# Designing a nanobody against an archaeal transcriptional regulator

The target was a transcriptional regulator from Archaea, possibly a single domain of it: MPWDEISYTVASKTRKSVVLKLTVPRTPTFLANNLKINLANISRALTELEEKGIVECLTPDQRVGKIYSLTKKGNEVISTIKTMEET

The starting nanobody, numbered sequentially along the chain: QVQLVESVGGLVQPGDSLRLSCAASGPDFRLPLVAWFRQVPGKEREFVSHIYLSGRTKYADSVEGRFTISRDSAKRTVYLQMNTLAPEDTAAYYCAAIYRYPDDDDDGDYLVSWGQGTLVTVSS

A model of the two together, with the target as the first chain:
């Protein structure tokens, strides 16, 4: 159970929103537009989540238009978040 | 801040049972996830069990069928019933919670609390 990663993700509204949108691979620009969060904050959240192994960049060689997705650990994180929020 | 207090653990014999409690105190709060962890000195903390507000539970394979997590209907106390204890269960047991206050933005930040831990010793 990735308790530390779950805790880290839900402690930030931006991190939580980002991971919930990455069930499908997305670019930072898509996330910024869809979530109505400025691109700098999206990019920071993605960097933080990547450092924790929650997300990964599928296109590490691209300078622009990077595509991010959930890792296996990231899928466990969102599964727990969704269950916590069931009433 | 929510404060978590574990019950006193103990020294027991192999095959004995022991029930731990984790009492949460503080202002009115929602407690969507409570977990038990354990740690042997010099080793990483190990997941034992968790319970959601819905009552759904999960267990580590190592405690399969021997441990039961439950929560009080008042939603302030979570229990860990430990049956058929063995020397391998000797550890410091910690409760942890992810929580939020009901008057905050429901999409707002969650908070995390840990208990101080309680020692369970199963002698040989």
């Amino acid at each position: 159970m990735p308790w530390d990663e779950i805790s880290y993700t839900v402690a930030s509204k931006t991190r939580k929103s980002v991971v919930l949108k990455l069930t499908v691979p997305r670019t930072p620009t898509f996330l910024a537009n869809n979530l109505k969060i400025n691109l700098a904050n999206i990019s920071r959240a993605l960097t933080e989540l990547e450092e924790k192994g929650i997300v990964e960049c599928l296109t590490p060689d691209q300078r622009v238009g990077k595509i991010y997705s959930l890792t296996k650990k990231g899928n466990e994180v969102i599964s727990t978040i969704k269950t916590m929020e069931e009433t | 801040q929510v404060q978590l207090v574990e019950s006193v653990g103990g020294l027991v014999q192999p095959g004995d049972s022991l029930r731990l409690s984790c009492a949460a105190s503080g202002p009115d709060f929602r407690l969507p996830l409570v977990a038990w962890f354990r740690q042997v000195p010099g080793k990483e903390r190990e997941f034992v069990s968790h319970i959601y507000l819905s009552g759904r539970t999960k267990y580590a394979d190592s405690v399969e069928g021997r441990f039961t997590i439950s929560r009080d209907s008042a939603k302030r106390t979570v229990y860990l019933q430990m049956n058929t204890l063995a020397p391998e269960d000797t550890a410091a047991y910690y409760c942890a919670a992810i929580y939020r206050y009901p008057d905050d933005d429901d999409d707002g930040d969650y908070l995390v609390s840990w208990g101080q831990g309680t020692l369970v010793t199963v002698s040989s």

All structures and outcomes here come from computational predictions of the complex and its interface, not from measurement.

## 1. R30Q

Swapping the binder's R30 for glutamine left predicted affinity essentially unchanged. Neither side chain at this CDR1 position held a lasting contact with the target, so removing the charge presumably cost nothing. The binder's D109 picked up a contact with target K13, but the starting design remained the incumbent.

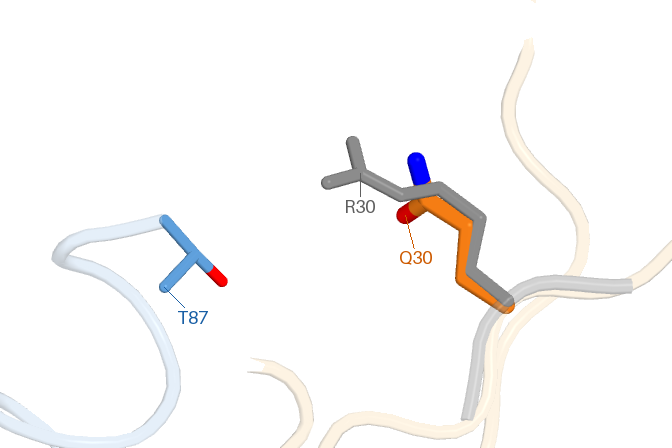
R30Q near target T87, with the old side chain in gray, the new one in orange and target residues in blue. In every panel, a dashed line is a polar contact in that particular model; the discussion ignores those that don't recur across predictions.

## 2. R30F

R30F was also computed to be neutral. The aromatic ring found no more of a partner than arginine had. Elsewhere, the binder's R100 no longer sat close to the like charge of target K16, with no evident benefit. The swap was not kept.

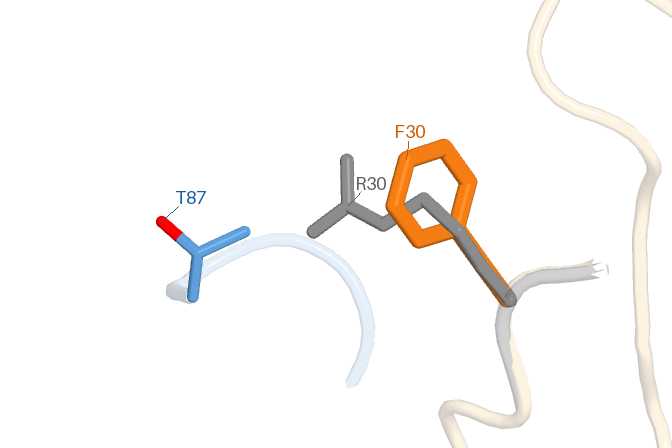
R30F, shown with target T87.

## 3. I98Y

With I98Y in CDR3, the design was a far poorer predicted binder and was dropped. Isoleucine had rested against target W3 and M84, whereas the tyrosine variant could not be placed reliably on the target. Its contacts were therefore unknown, but a long, rigid ring probably did not fit the space between those hydrophobic side chains.

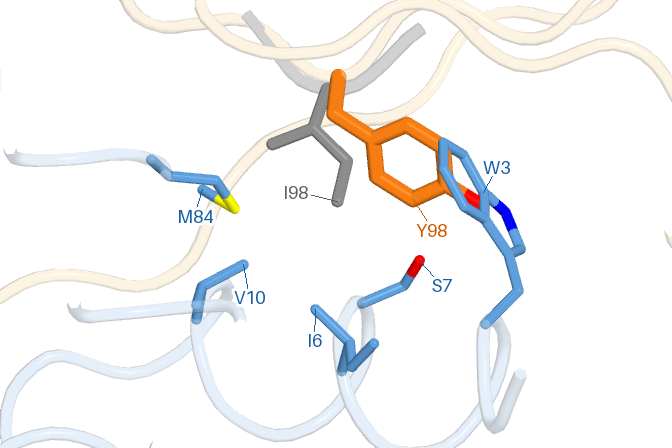
I98Y laid onto the earlier design's pose, with target W3, I6, S7, V10 and M84.

## 4. R100S

R100S made no appreciable difference to the modelled interaction. Serine removed the CDR3 positive charge beside target K16 and formed no stable contact of its own. Any repulsion had apparently been mild, as it can be between flexible, solvated side chains. The incumbent stayed.

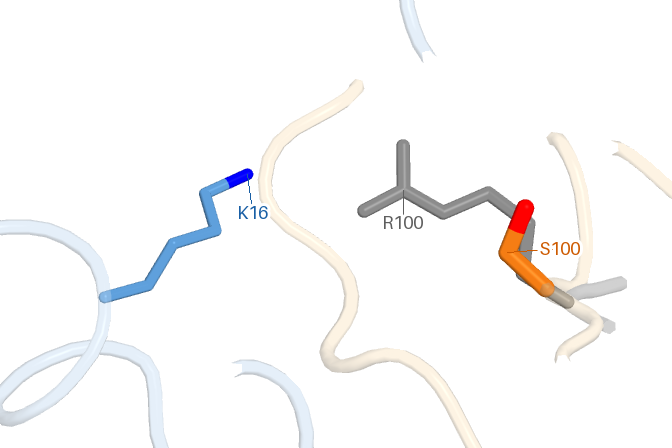
R100S, shown with target K16.

## 5. H50D, A96W and I98L

Together, H50D, A96W and I98L left predicted affinity about level. In CDR2, aspartate only grazed target M1, against which histidine had rested. In CDR3, W96 reached M1 as well as target W3, while L98 gave up W3, kept M84 and added S7 and V10.

The binder's F37 gained M1, but its L33 and A35 lost W3. Packing seemed to have been redistributed more than improved, and none of the swaps was carried forward.

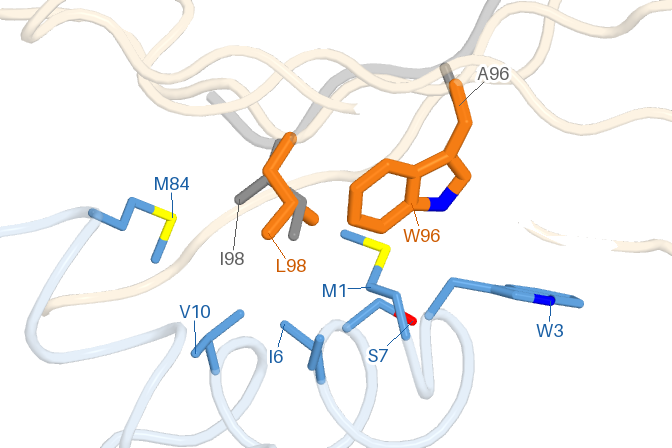
I98L and A96W among target M1, W3, I6, S7, V10 and M84.

## 6. A35Q

A35Q was predicted to destabilize the complex severely and was discarded. The methyl group of this CDR1 alanine had sat directly against target W3, and with glutamine no dependable binding geometry emerged. The longer, polar side chain most likely intruded on the space the indole needed.

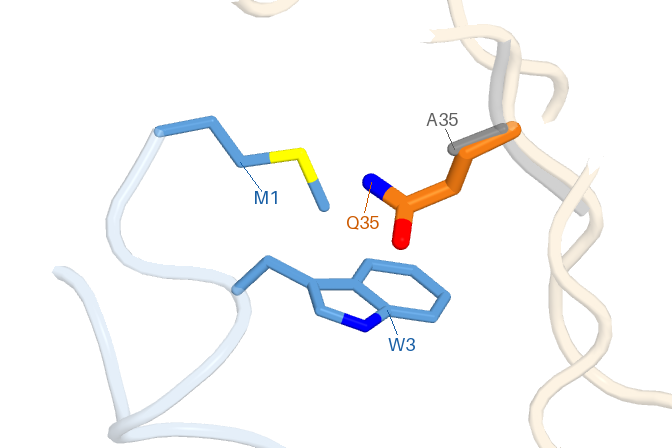
A35Q superimposed on the earlier design's pose, with target M1 and W3.

## 7. D109L

The CDR3 swap D109L was computed to be neither favorable nor unfavorable. Aspartate had touched target A11 and hydrogen-bonded to the backbone of K13. Leucine kept A11 and added S12 but could not make the hydrogen bond, so the new packing may simply have paid for the lost polar contact. The starting design stood.

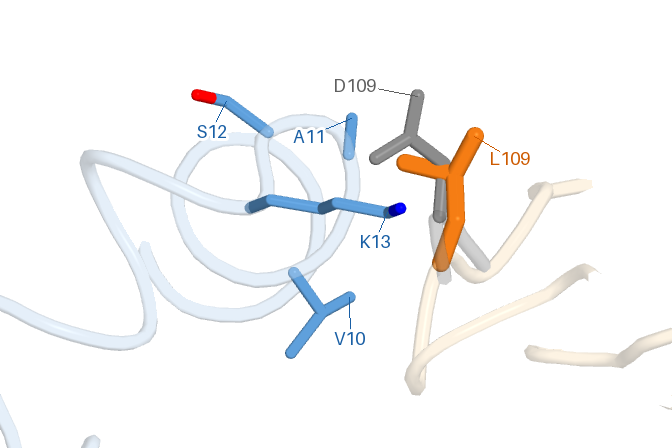
D109L beside target V10, A11, S12 and K13.

## 8. L33F and D107E

The modelled interaction got weaker with L33F and D107E, and the pair was set aside. In CDR1, F33 retained leucine's contacts with target W3 and M84 and extended to M1 and T80. The binder's F37 gained M1 while its H50 lost it. CDR3 position 107 only brushed target K13 with either acid.

The ring may have crowded a site that already suited leucine, although the contacts did not establish a cause and neither swap was tested alone.

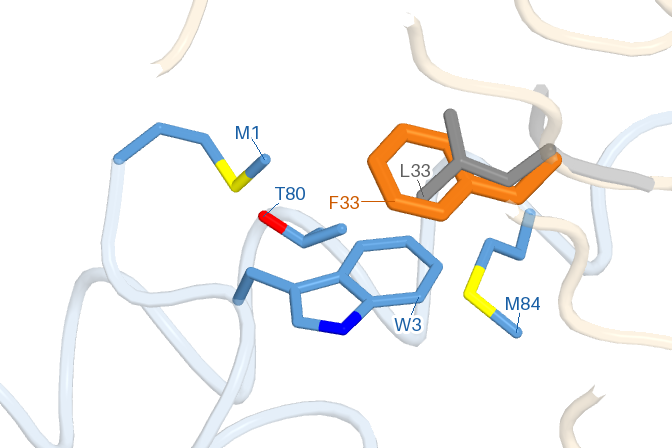
L33F among target M1, W3, T80 and M84.

## 9. I98L and D109I

Combining I98L with D109I gave a better predicted binder, which became the incumbent. L98 held on to target W3 and M84 and added S7. I109 kept A11 and lay against K13 in place of the aspartate's hydrogen bond. Nearby, the backbone of binder G108 gained a hydrogen bond to target K16, and binder V112 gained contact with W3.

CDR3 appeared to have settled more closely against the target. Neither swap could claim the gain alone, and I98L had already featured in a neutral combination in design 5.

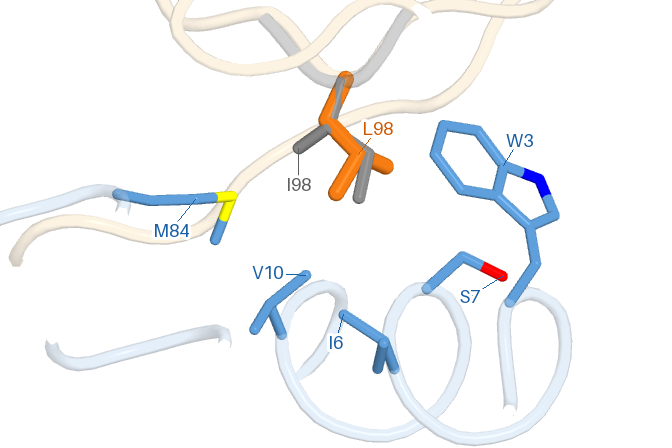
I98L among target W3, I6, S7, V10 and M84.

## 10. V112Q

Predicted affinity increased with V112Q, and the swap was carried forward. Valine at this CDR3 position had offered target W3 only nonpolar contact. Glutamine hydrogen-bonded to W3 and also lay against S7. Even a largely hydrophobic tryptophan has polar groups to satisfy, and an amide with enough reach to meet one plausibly explained the gain.

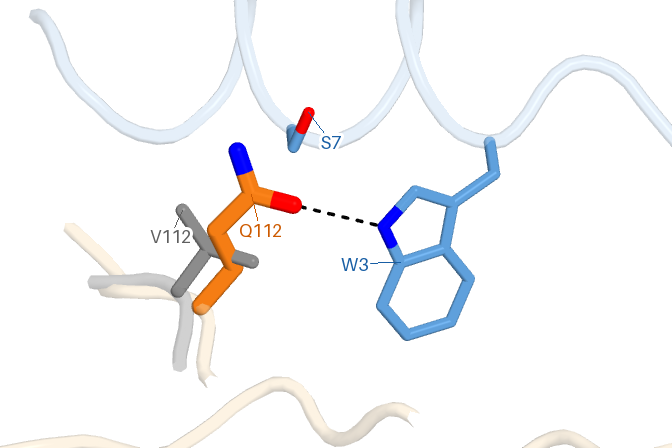
V112Q beside target W3 and S7.

## 11. L98W and G108E

L98W with G108E was computed to be strongly unfavorable, so the incumbent was retained. W98 kept leucine's contacts with target W3, S7 and M84 and added a hydrogen bond to S7. E108 preserved the backbone hydrogen bond to target K16 and also leaned against that residue.

The losses lay elsewhere. Binder Q112 lost its hold on W3 and S7, the salt bridge from framework R45 to target D4 disappeared, and binder R100 again approached K16. As in design 3, a large aromatic at 98 may have been too bulky, though replacing a flexible glycine could also have strained CDR3.

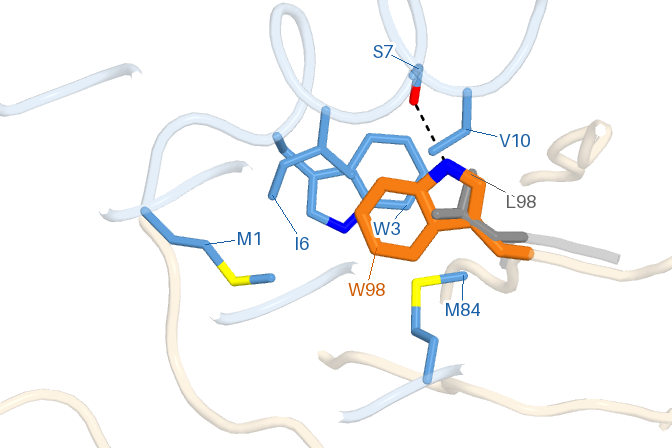
L98W among target M1, W3, I6, S7, V10 and M84.

## 12. P32Y, Y52F and L111K

The swaps P32Y, Y52F and L111K were together predicted to stabilize the complex, and all passed into the new incumbent. In CDR1, Y32 met target M84 as proline had. In CDR2, F52 covered the same T80, T83 and M84 as tyrosine. CDR3 position 111 made no persistent contact before or after, and binder Q112 lost its packing against target S7.

These contacts did not explain the gain. Aromatic rings pair well with methionine, so a better enclosure of M84 was possible, but no swap was isolated.

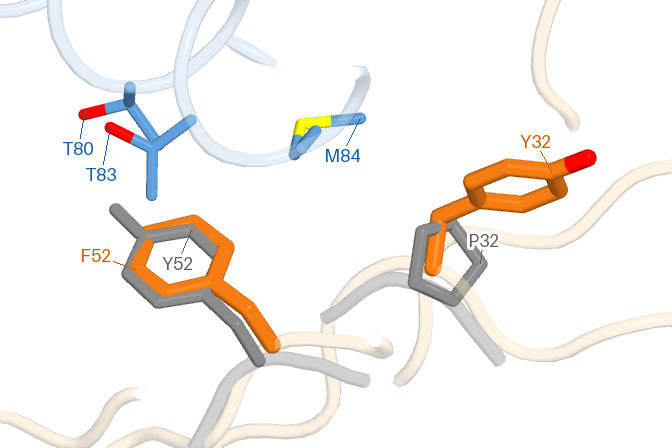
Y52F and P32Y around target T80, T83 and M84.

## 13. F52D and D106F

Predicted affinity decreased with F52D and D106F, and neither was kept. D52 still touched target M84 but lost T80 and T83, while CDR3 position 106 had no regular partner in either form. Binder S54 and R56 gained hydrogen bonds to the backbones of target E86 and T83, respectively, and binder Y110 gained packing against E85.

These additions evidently did not compensate. The likelier culprit was a short, charged side chain replacing the ring that had covered this stretch of helix.

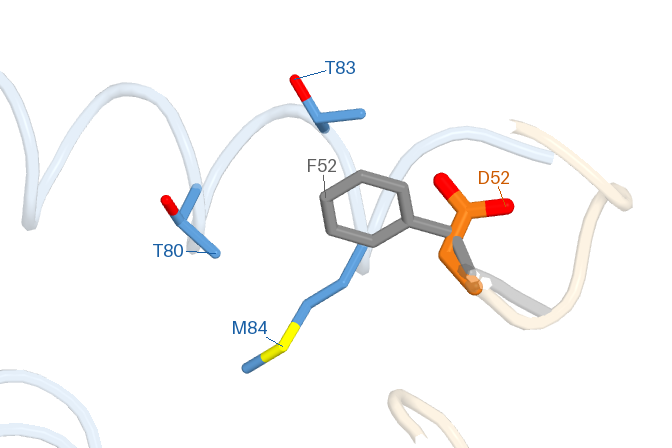
F52D beside target T80, T83 and M84.

## 14. Y32F, F52T and A96M

The modelled interaction became much weaker with Y32F, F52T and A96M, and the design was dropped. F32 scarcely reached target M84, and T52 kept only T83, so M84 lost cover from both loops. M96 still met target W3, but binder A35 no longer did. Binder L98 also lost target S7 and the R45 salt bridge to target D4 broke, while binder K58 gained target M1.

The result fitted a need for a ring at 52, although the longer residue at 96 may also have disturbed the seating of W3.

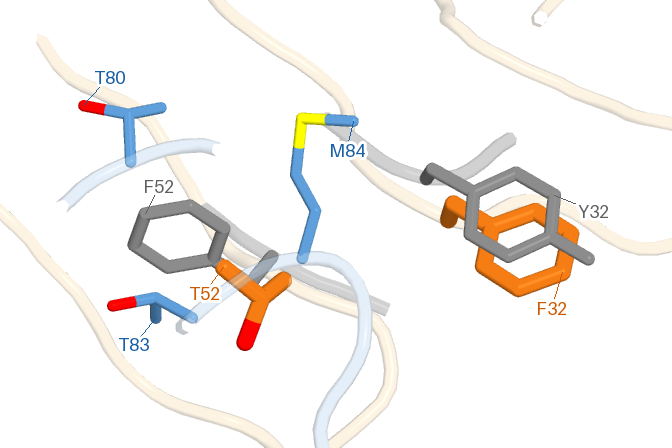
F52T and Y32F around target T80, T83 and M84.

## 15. L33V and A97Q

L33V with A97Q produced a much poorer predicted binder and was not adopted. V33 still contacted target W3 and M84, CDR3 position 97 remained marginal to W3, and binder Y110 gained packing against target E85. Nothing in the contacts accounted for so large a drop. Valine may have filled the space less well, or glutamine may have perturbed the base of CDR3.

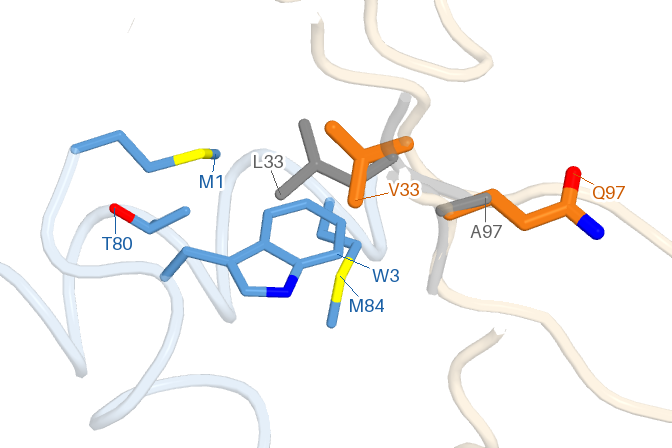
L33V and A97Q with target M1, W3, T80 and M84.

## 16. Y32R, A35T and I109M

The combination of Y32R, A35T and I109M was computed to be unfavorable, leaving the incumbent in place. R32 stayed against target M84 and added a hydrogen bond to its backbone. T35 touched target M1 as well as W3, while binder H50 lost M1. M109 retained only target K13, where isoleucine had by then spanned A11, S12 and K13. Thinner packing there, or crowding at 35, could have outweighed the new hydrogen bond.

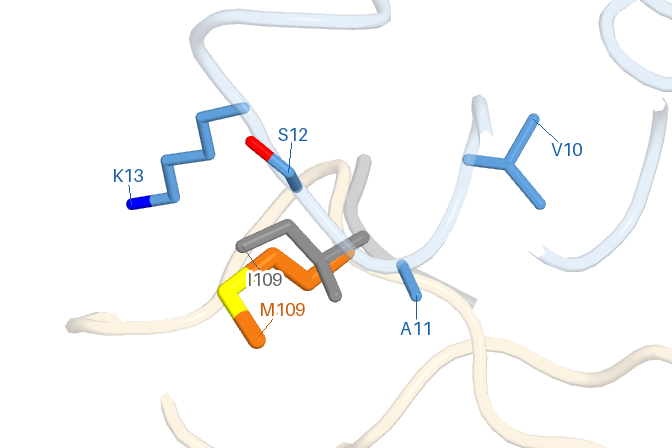
I109M beside target V10, A11, S12 and K13.

## 17. Y32F and D107N

Predicted affinity held steady with Y32F and D107N, so the incumbent stayed. F32 rested against target M84 as tyrosine had, suggesting that the hydroxyl was dispensable and that Y32F alone was unlikely to explain design 14. N107, like aspartate, only skimmed target K13, and its lost charge appeared to matter little.

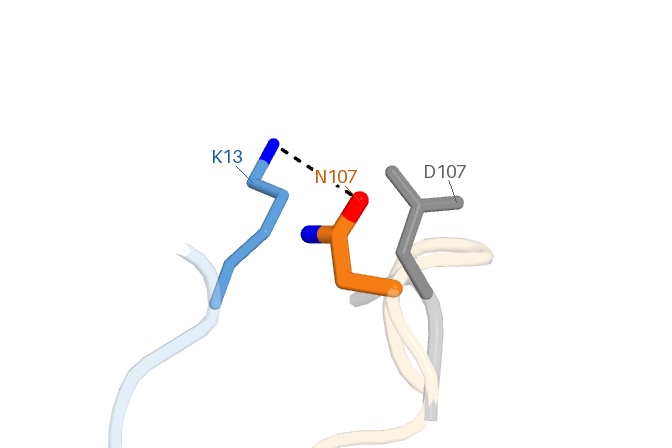
D107N, shown with target K13.

## The overall best design

Design 12 was the best of the run. It carried P32Y, Y52F, I98L, D109I, L111K and V112Q, had a confidently modelled interface, and was a far better predicted binder than the start.

Its sequence: QVQLVESVGGLVQPGDSLRLSCAASGPDFRLYLVAWFRQVPGKEREFVSHIFLSGRTKYADSVEGRFTISRDSAKRTVYLQMNTLAPEDTAAYYCAALYRYPDDDDDGIYKQSWGQGTLVTVSS

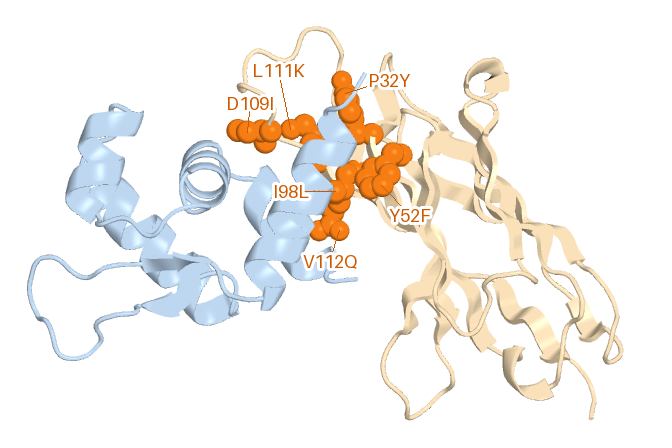
The whole final complex, with the target in pale blue, the binder in pale orange and side chains that differ from the start as orange spheres.

## What this target wants from a binder

The predictions favored a close hydrophobic fit around target W3 and M84. Binder L33 and L98 touched both, and A35, F37, A96 and W114 completed the seat for W3. The preferred side chains were alanine at 35, leucine at 33 and a branched aliphatic at 98, with glutamine at 112 hydrogen-bonding to target W3 and S7. Around M84, the best designs had aromatic rings at 32 and 52, the latter also covering target T80 and T83.

Binder Y110 was never varied, but it contacted target V10 and M84 and hydrogen-bonded to E85 and the V10 backbone. Beside it, I109 lay along target A11 to K13, and the G108 backbone bonded to K16. Binder F47 and H50 met target M1, while R45 and R56 formed salt bridges with target D4 and E86.

The predictions argued against large aromatics at 98 and added bulk at 35. Less certainly, because those swaps came in combinations, they disfavored resizing L33 or placing small polar residues at 52. Swaps at 30 and 100 offered no predicted benefit, and extra contacts were no guarantee of a gain when existing ones were displaced.